Biochemist: A tyrosine on one helix stands out in this site, amid a leucine, a tryptophan and charged side chains on the neighbouring strands and loops. The target is a DUF3630 family protein from Chitinophagaceae, possibly just one domain of it.

The target sequence is: MRPNDYNTNTTIIDDNATLQQFYGLTNELSRIRKVRFTSKHDEIDNIEWNFKYRGYPLSLNYSIYSGVTLTPQNSKDAKVVIELAGKLKSKTAHQ

The starting design, a 66-residue minibinder, is: ESIEEKLKKLANNLVELGDFIREIIAAEDDDDDNDNKKIIIESAIEQYERLVKKIAELIEELKKQQ

Predicted starting complex, target first:
């Protein structure tokens, strides 16, 4: 059984995220050491921000329909994505 | 997705993005990541402009349906 996102290259940060939450996550990323933004592709329905975390190239993606995801640019870096996603999810928990 | 449904989503995004821009400018005391914050602010403003233009386009489309 493969429930949600255990073994994928892509980690869903928040499938109900708003655009405000996407930009909040970019701000949280900017506060993490070893994060350097490299490029971005901003469209109305989809936003992709590329960055390096500890030298690993990753992407933070927003979709107006499916929320915010974190993706490794190299499939071998899935563990790095899981580590970073954990940091981001703990920072966005507001309960 | 209808024009009205899309317009509602984009209008909500515009309000939310405006709130983000206001909040990040007010909190601009963090000198450590100044370059990154500038990129984020500039990108948010650019996205705000992009949303305004798209919303205007959709409003004109909606008027043609009348």
């Amino acid at each position: 059984m493969r429930p949600n996102d255990y073994n994928t290259n892509t980690t869903i940060i928040d499938d109900n995220a708003t655009l405000q939450q996407f930009y909040g996550l970019t701000n949280e990323l900017s506060r993490i050491r070893k994060v350097r933004f490299t490029s971005k592709h901003d469209e109305i329905d989809n936003i992709e921000w590329n960055f390096k975390y500890r030298g690993y190239p990753l992407s933070l993606n927003y979709s107006i329909y499916s929320g915010v995801t974190l993706t490794p640019q190299n499939s071998k870096d899935a563990k790095v994505v899981i580590e970073l996603a954990g940091k981001l999810k703990s920072k966005t928990a507001h309960q | 997705e209808s024009i009205e449904e899309k317009l509602k989503k984009l209008a909500n995004n515009l309000v939310e993005l405006g709130d983000f821009i206001r909040e990040i400018i007010a909190a601009e005391d963090d000198d450590d990541d100044n370059d990154n914050k500038k990129i984020i602010i500039e990108s948010a403003i650019e996205q705000y402009e992009r949303l305004v233009k798209k919303i205007a386009e959709l409003i004109e489309e909606l008027k043609k349906q009348q």

Structural biologist: That tyrosine is the target's Y23, and the binder faces the site with two helices. Every structure and outcome here is computed, without experimental confirmation.

Biochemist: Each variant mutates the baseline, our best binder so far. Do N to I at position 13, E to L at position 16 and L to F at position 17 improve predicted binding?

Structural biologist: No, a large regression, with no reliable binding mode. In the baseline's first helix, N13 hydrogen-bonds to target Y62, E16 touches target Q20, and L17 rests against target L19 and Y23. Isoleucine cannot make that bond and phenylalanine may crowd the site, but these effects cannot be separated.

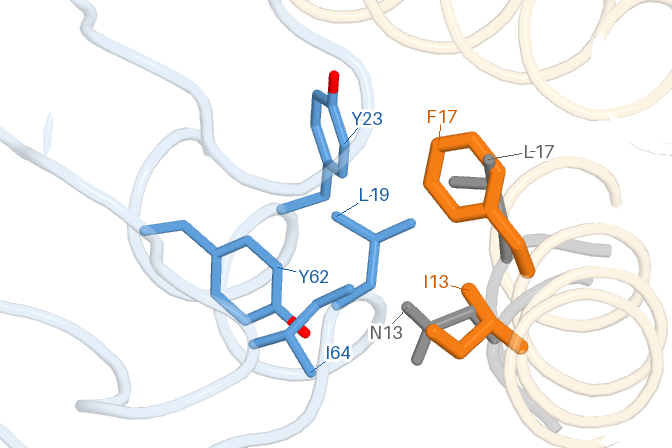
Binder L to F at position 17 and N to I at position 13, with old side chains gray, new ones orange, and target L19, Y23, Y62 and I64 blue. In every panel, a dashed line is a polar contact in that particular model; the description keeps to bonds found in a majority of the models.

Biochemist: Is binding enhanced by E to V at position 1, N to R at position 13 and R to S at position 50?

Structural biologist: No, it is predicted to be greatly diminished, and placement becomes uncertain. Binder E1 ordinarily hydrogen-bonds to target Y65, while R50, on the second helix, lies along target D42, E43 and I44. Serine lacks that reach, and arginine may be too long to replace N13.

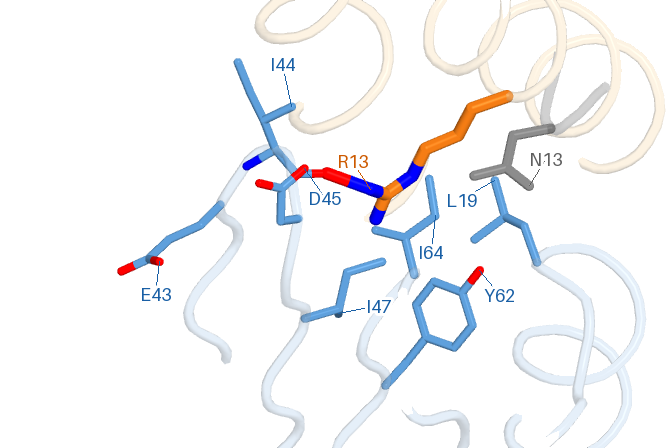
N to R at position 13, near target L19, I44, D45 and Y62.

Biochemist: Predict the consequence of E to Q at position 16, N to D at position 36 and A to S at position 44.

Structural biologist: Probably stronger engagement, so this becomes the baseline. Binder Q16 shifts from target Q20 to T18, while D36 stays against target S30 and F37, and S44 against Y23. Elsewhere, binder F20 reaches target Q20, Q47 reaches Y23, and R50 hydrogen-bonds to the D42 backbone. Binder I39 leaves target W49, and E46 loses its salt bridge to K40. The interface may settle better overall, but no single mutation can take the credit.

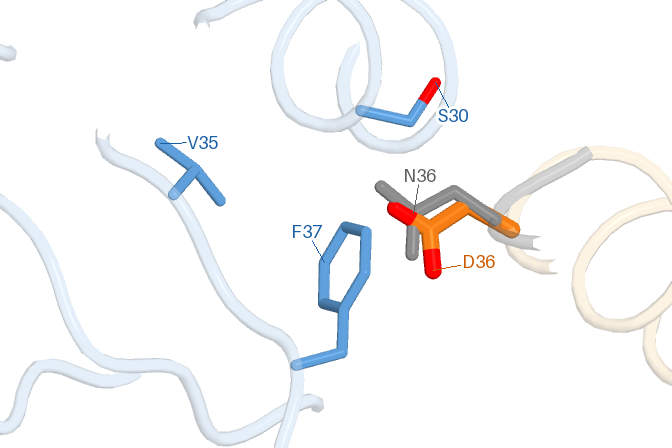
N to D at position 36, beside target S30, V35 and F37.

Biochemist: How would you classify the effect of I to Q at position 39?

Structural biologist: Predicted binding is sharply decreased, with no dependable pose. Binder I39 lies against target K40. Lysine has a hydrocarbon stem beneath its charge, which presumably suits isoleucine better than a polar amide.

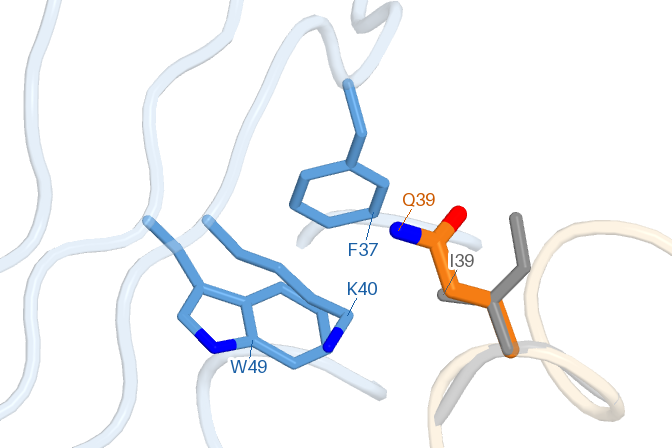
I to Q at position 39, overlaid on the earlier pose, with target F37, K40 and W49.

Biochemist: Rate K to R at position 6 for affinity.

Structural biologist: Null, most likely, so K6 stays. Either positive side chain forms a salt bridge with target D45 and a hydrogen bond to Y65, though binder R50 slips off target E43 in this variant.

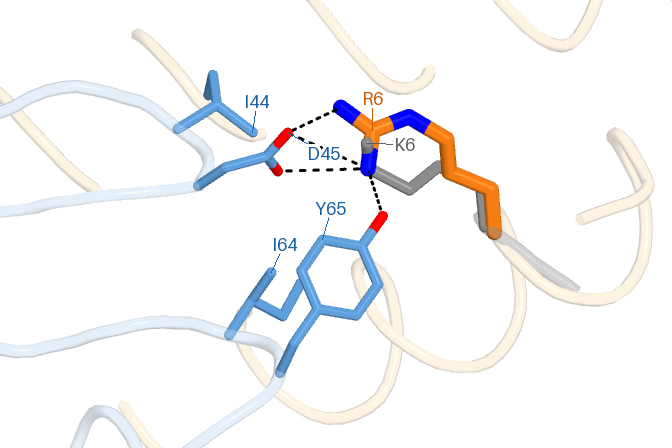
K to R at position 6, with target I44, D45, I64 and Y65.

Biochemist: Does Q to I at position 47 represent an improvement?

Structural biologist: Yes, a predicted improvement, and it joins the baseline. Glutamine touches target Y23 and hydrogen-bonds to the E43 backbone. Isoleucine instead nestles among target L19, D42, E43 and I44, suggesting that nonpolar packing is worth more here than that bond. Binder I40 and S43 now meet target Y23, and N13 adds a hydrogen bond to the L19 backbone. Binder L10 and R50 give up some packing along target D42 to I44.

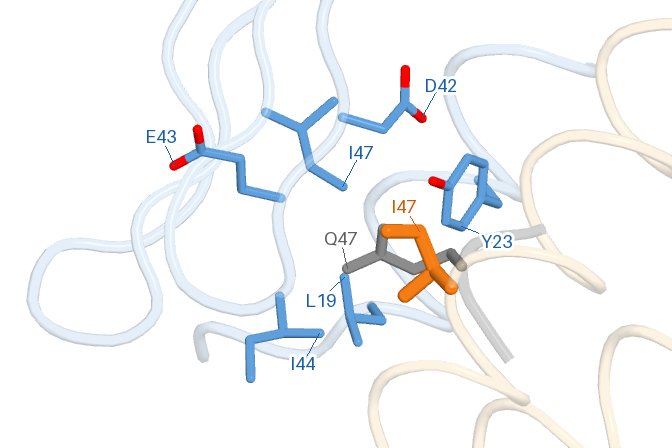
Q to I at binder position 47, among target L19, Y23, D42, E43 and I44.

Biochemist: Is binding enhanced by D to I at position 36, S to Q at position 44 and L to I at position 51?

Structural biologist: No, it is greatly diminished in the prediction, and no convincing complex emerges. The baseline has D36 against target S30 and F37, S44 against Y23, and L51 against L19 and I44. Glutamine could crowd the tyrosine, or either isoleucine could fit poorly.

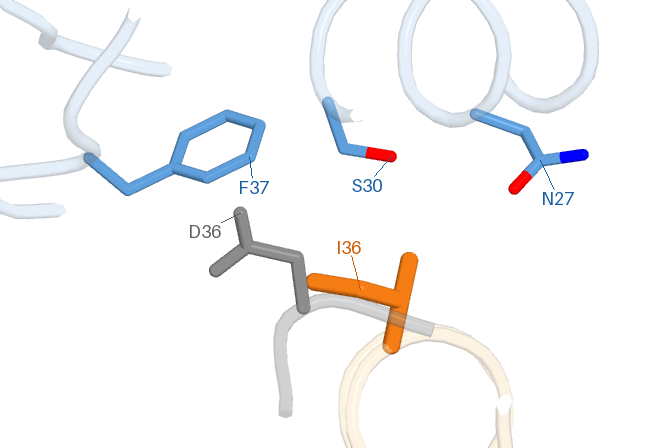
D to I at position 36, near target N27, S30 and F37.

Biochemist: What would you predict for D to E at position 19?

Structural biologist: Probably no change in engagement, so D19 stays. Both acids only graze target Q20, so extra length seems to offer little. Binder I40 loses contact with target Y23 without evident cost.

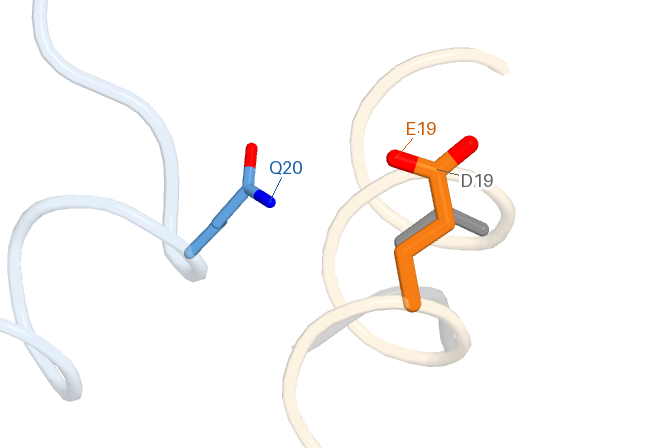
D to E at position 19, beside target Q20.

Biochemist: Classify F to Q at position 20, D to S at position 30 and D to E at position 36.

Structural biologist: Computed binding is heavily decreased, and the pose is unreliable. Binder F20 normally covers target Q20, Y23 and G24, while D30, in a loop, pairs with target R31. Losing the ring or the salt bridge could matter, as could lengthening D36.

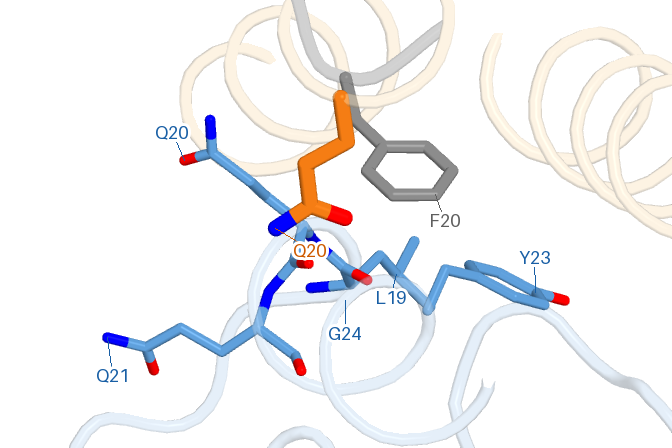
F to Q at position 20, overlaid on the earlier pose, with target Q20, Y23 and G24.

Biochemist: How do K to R at position 6, R to V at position 22 and I to K at position 45 rate for affinity?

Structural biologist: Null, most likely, and none is kept. Binder positions 22 and 45 make no lasting target contact before or after. Here R6 does not hold lysine's bonds to target D45 and Y65, which suggests those bonds are dispensable.

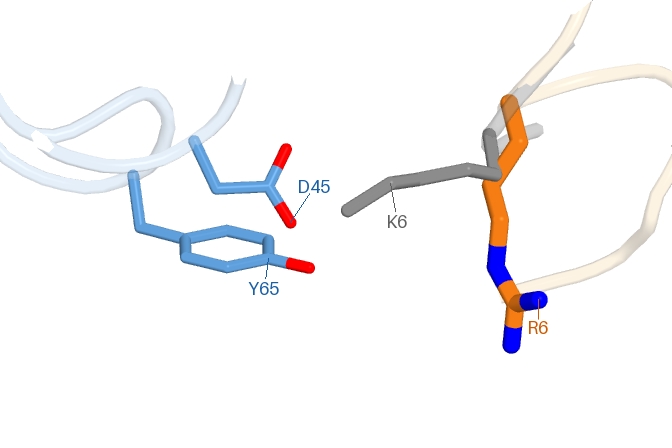
K to R at position 6, near target D45 and Y65.

Biochemist: Is F to M at position 20 an improvement?

Structural biologist: No, a large predicted regression, leaving no trustworthy pose. Target G24 has no side chain, so a flat ring can lie close to the helix beside Y23. Methionine is also nonpolar, so I infer that phenylalanine's shape and rigidity matter.

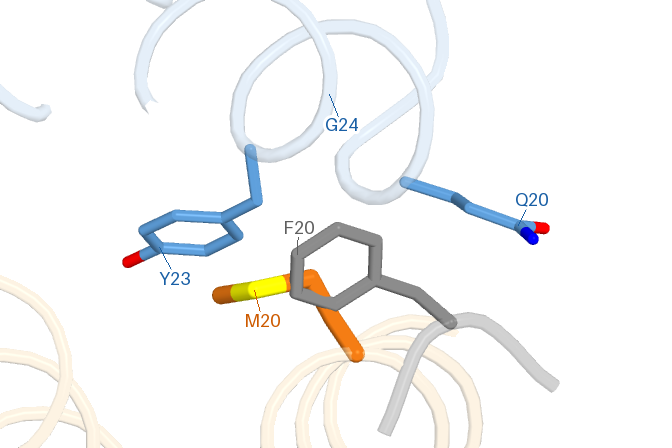
F to M at position 20, with target Q20, Y23 and G24.

Biochemist: Does N to I at position 12 enhance binding?

Structural biologist: No, predicted binding is essentially unaltered, and N12 remains. Neither side chain steadily touches the target, so the added hydrophobic surface apparently has no partner.

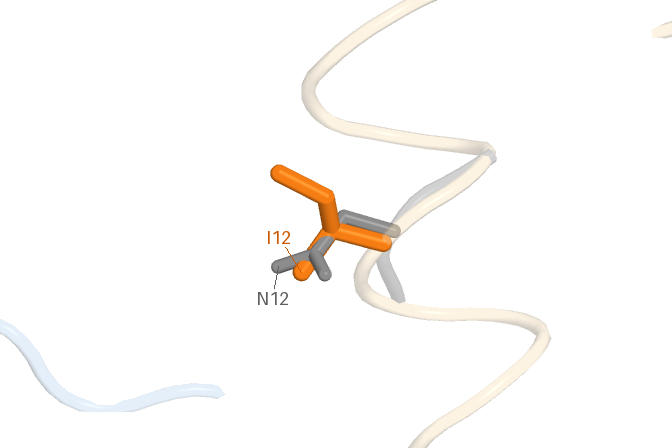
N to I at position 12, with no target residue close enough to draw.

Biochemist: What follows from E to D at position 1, N to Y at position 13 and L to G at position 17?

Structural biologist: Probably far weaker engagement, with the binder's placement unresolved. Tyrosine is much bulkier than N13, which bridges target Y62 and the L19 backbone. Glycine removes L17's packing against target L19 and Y23 and tends to destabilize helices. Aspartate also shortens the reach toward target Y65. Any of these could contribute.

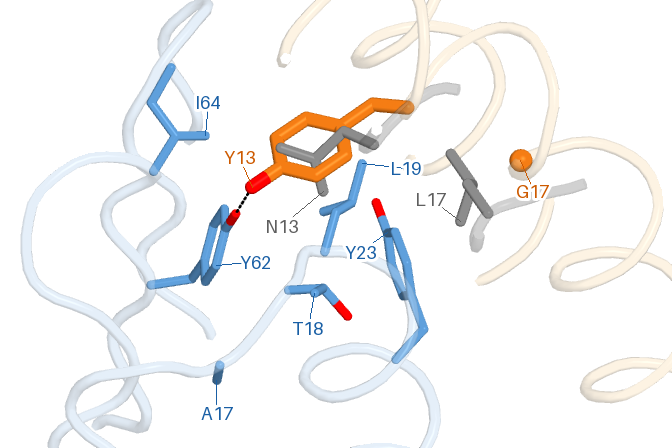
N to Y at position 13 and L to G at position 17, near target L19, Y23 and Y62.

Biochemist: Classify K to R at position 6 alone, on the present baseline.

Structural biologist: Unchanged in the prediction, so lysine stays. Arginine again makes no steady contact with target D45 or Y65. Whether it bonds there or not, it fares about as well as lysine.

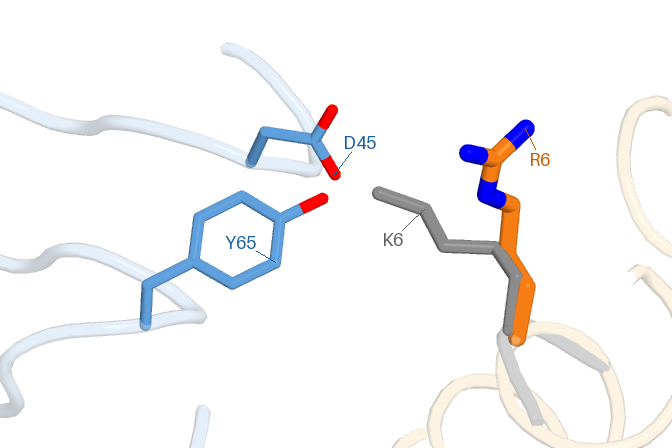
K to R at position 6, beside target D45 and Y65.

Biochemist: Rate D to E at position 31 for affinity.

Structural biologist: Null, most likely, and it is not carried forward. This binder loop position has no persistent target contact with either acid. The touch between binder I40 and target Y23 lapses here too.

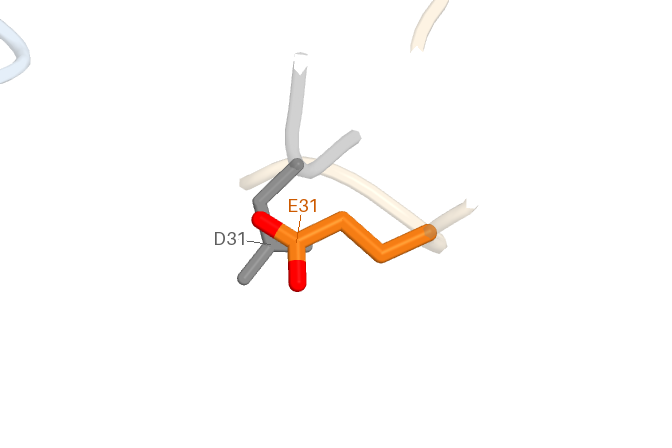
D to E at position 31, with the old binder overlaid on the new pose and no target residue near enough to draw.

Biochemist: Do L to S at position 10, S to F at position 44 and R to K at position 50 improve binding?

Structural biologist: No, the prediction is a severe regression without a credible pose. Binder S44 sits against target Y23, where phenylalanine may not fit. However, lysine might also lose R50's hydrogen bond to the target's D42 backbone, and L10, which only brushes target D45 and I64, might support the binder's fold.

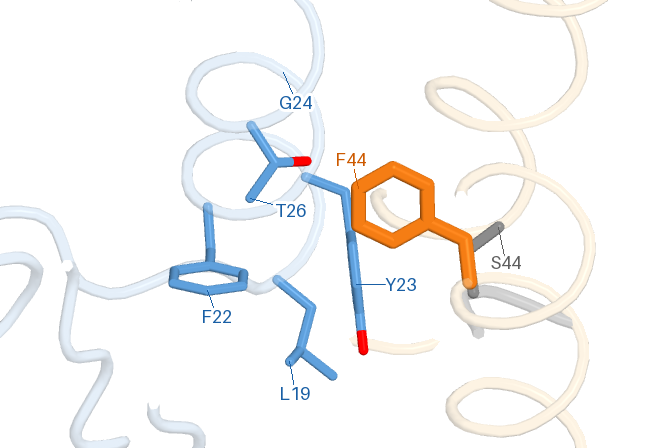
S to F at position 44, overlaid on the earlier pose, near target L19, F22, Y23 and T26.

Biochemist: Is binding enhanced by K to E at position 9?

Structural biologist: No, it is predicted to be greatly diminished, with no well-defined complex. Binder K9 leans on target I64. Glutamate offers less hydrocarbon and may be repelled by acidic target residues such as D45, though that contact alone does not explain so large a loss.

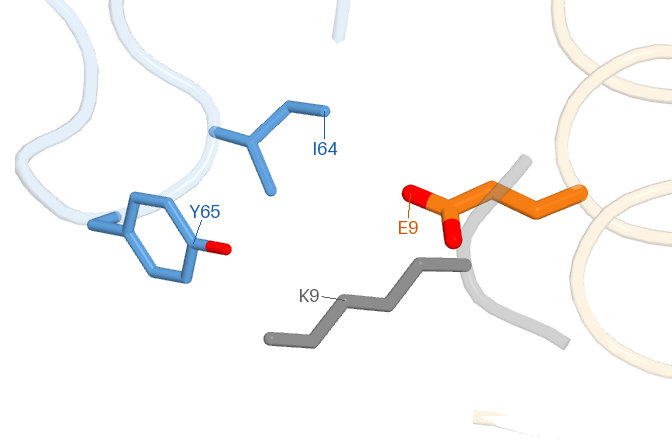
K to E at position 9, near target I64 and Y65.

Biochemist: Which design comes out best, and what does this target want?

Structural biologist: The one carrying Q16, D36, S44 and I47, which has a confidently predicted interface and ranks above the start.

Its sequence is: ESIEEKLKKLANNLVQLGDFIREIIAAEDDDDDNDDKKIIIESSIEIYERLVKKIAELIEELKKQQ

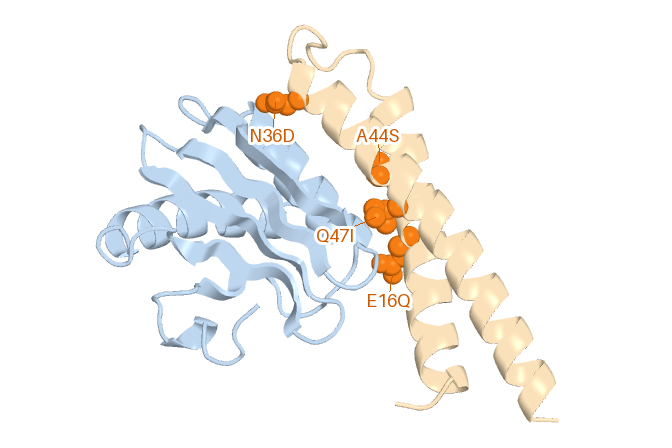
The final complex, with the target pale blue, the binder pale orange and side chains that differ from the start as orange spheres.

Structural biologist: The predictions favor close packing around target L19 and Y23. Single mutations give the clearest support: binder position 20 wants a flat aromatic ring over target G24, position 47 a nonpolar side chain between target L19 and I44, position 39 isoleucine against target K40, and position 9 lysine against target I64.

Evidence from combined mutations is less certain, but favors a compact hydrogen-bonding N13, leucine at 17 and a small residue at 44, with Q16 and D36 alongside. The conservative swaps at binder positions 6, 19 and 31, and the changes at 12, 22 and 45, make little predicted difference. The models argue for avoiding methionine at 20, glutamine at 39 or 47, glutamate at 9 and, more tentatively, bulky replacements at 13 or 44.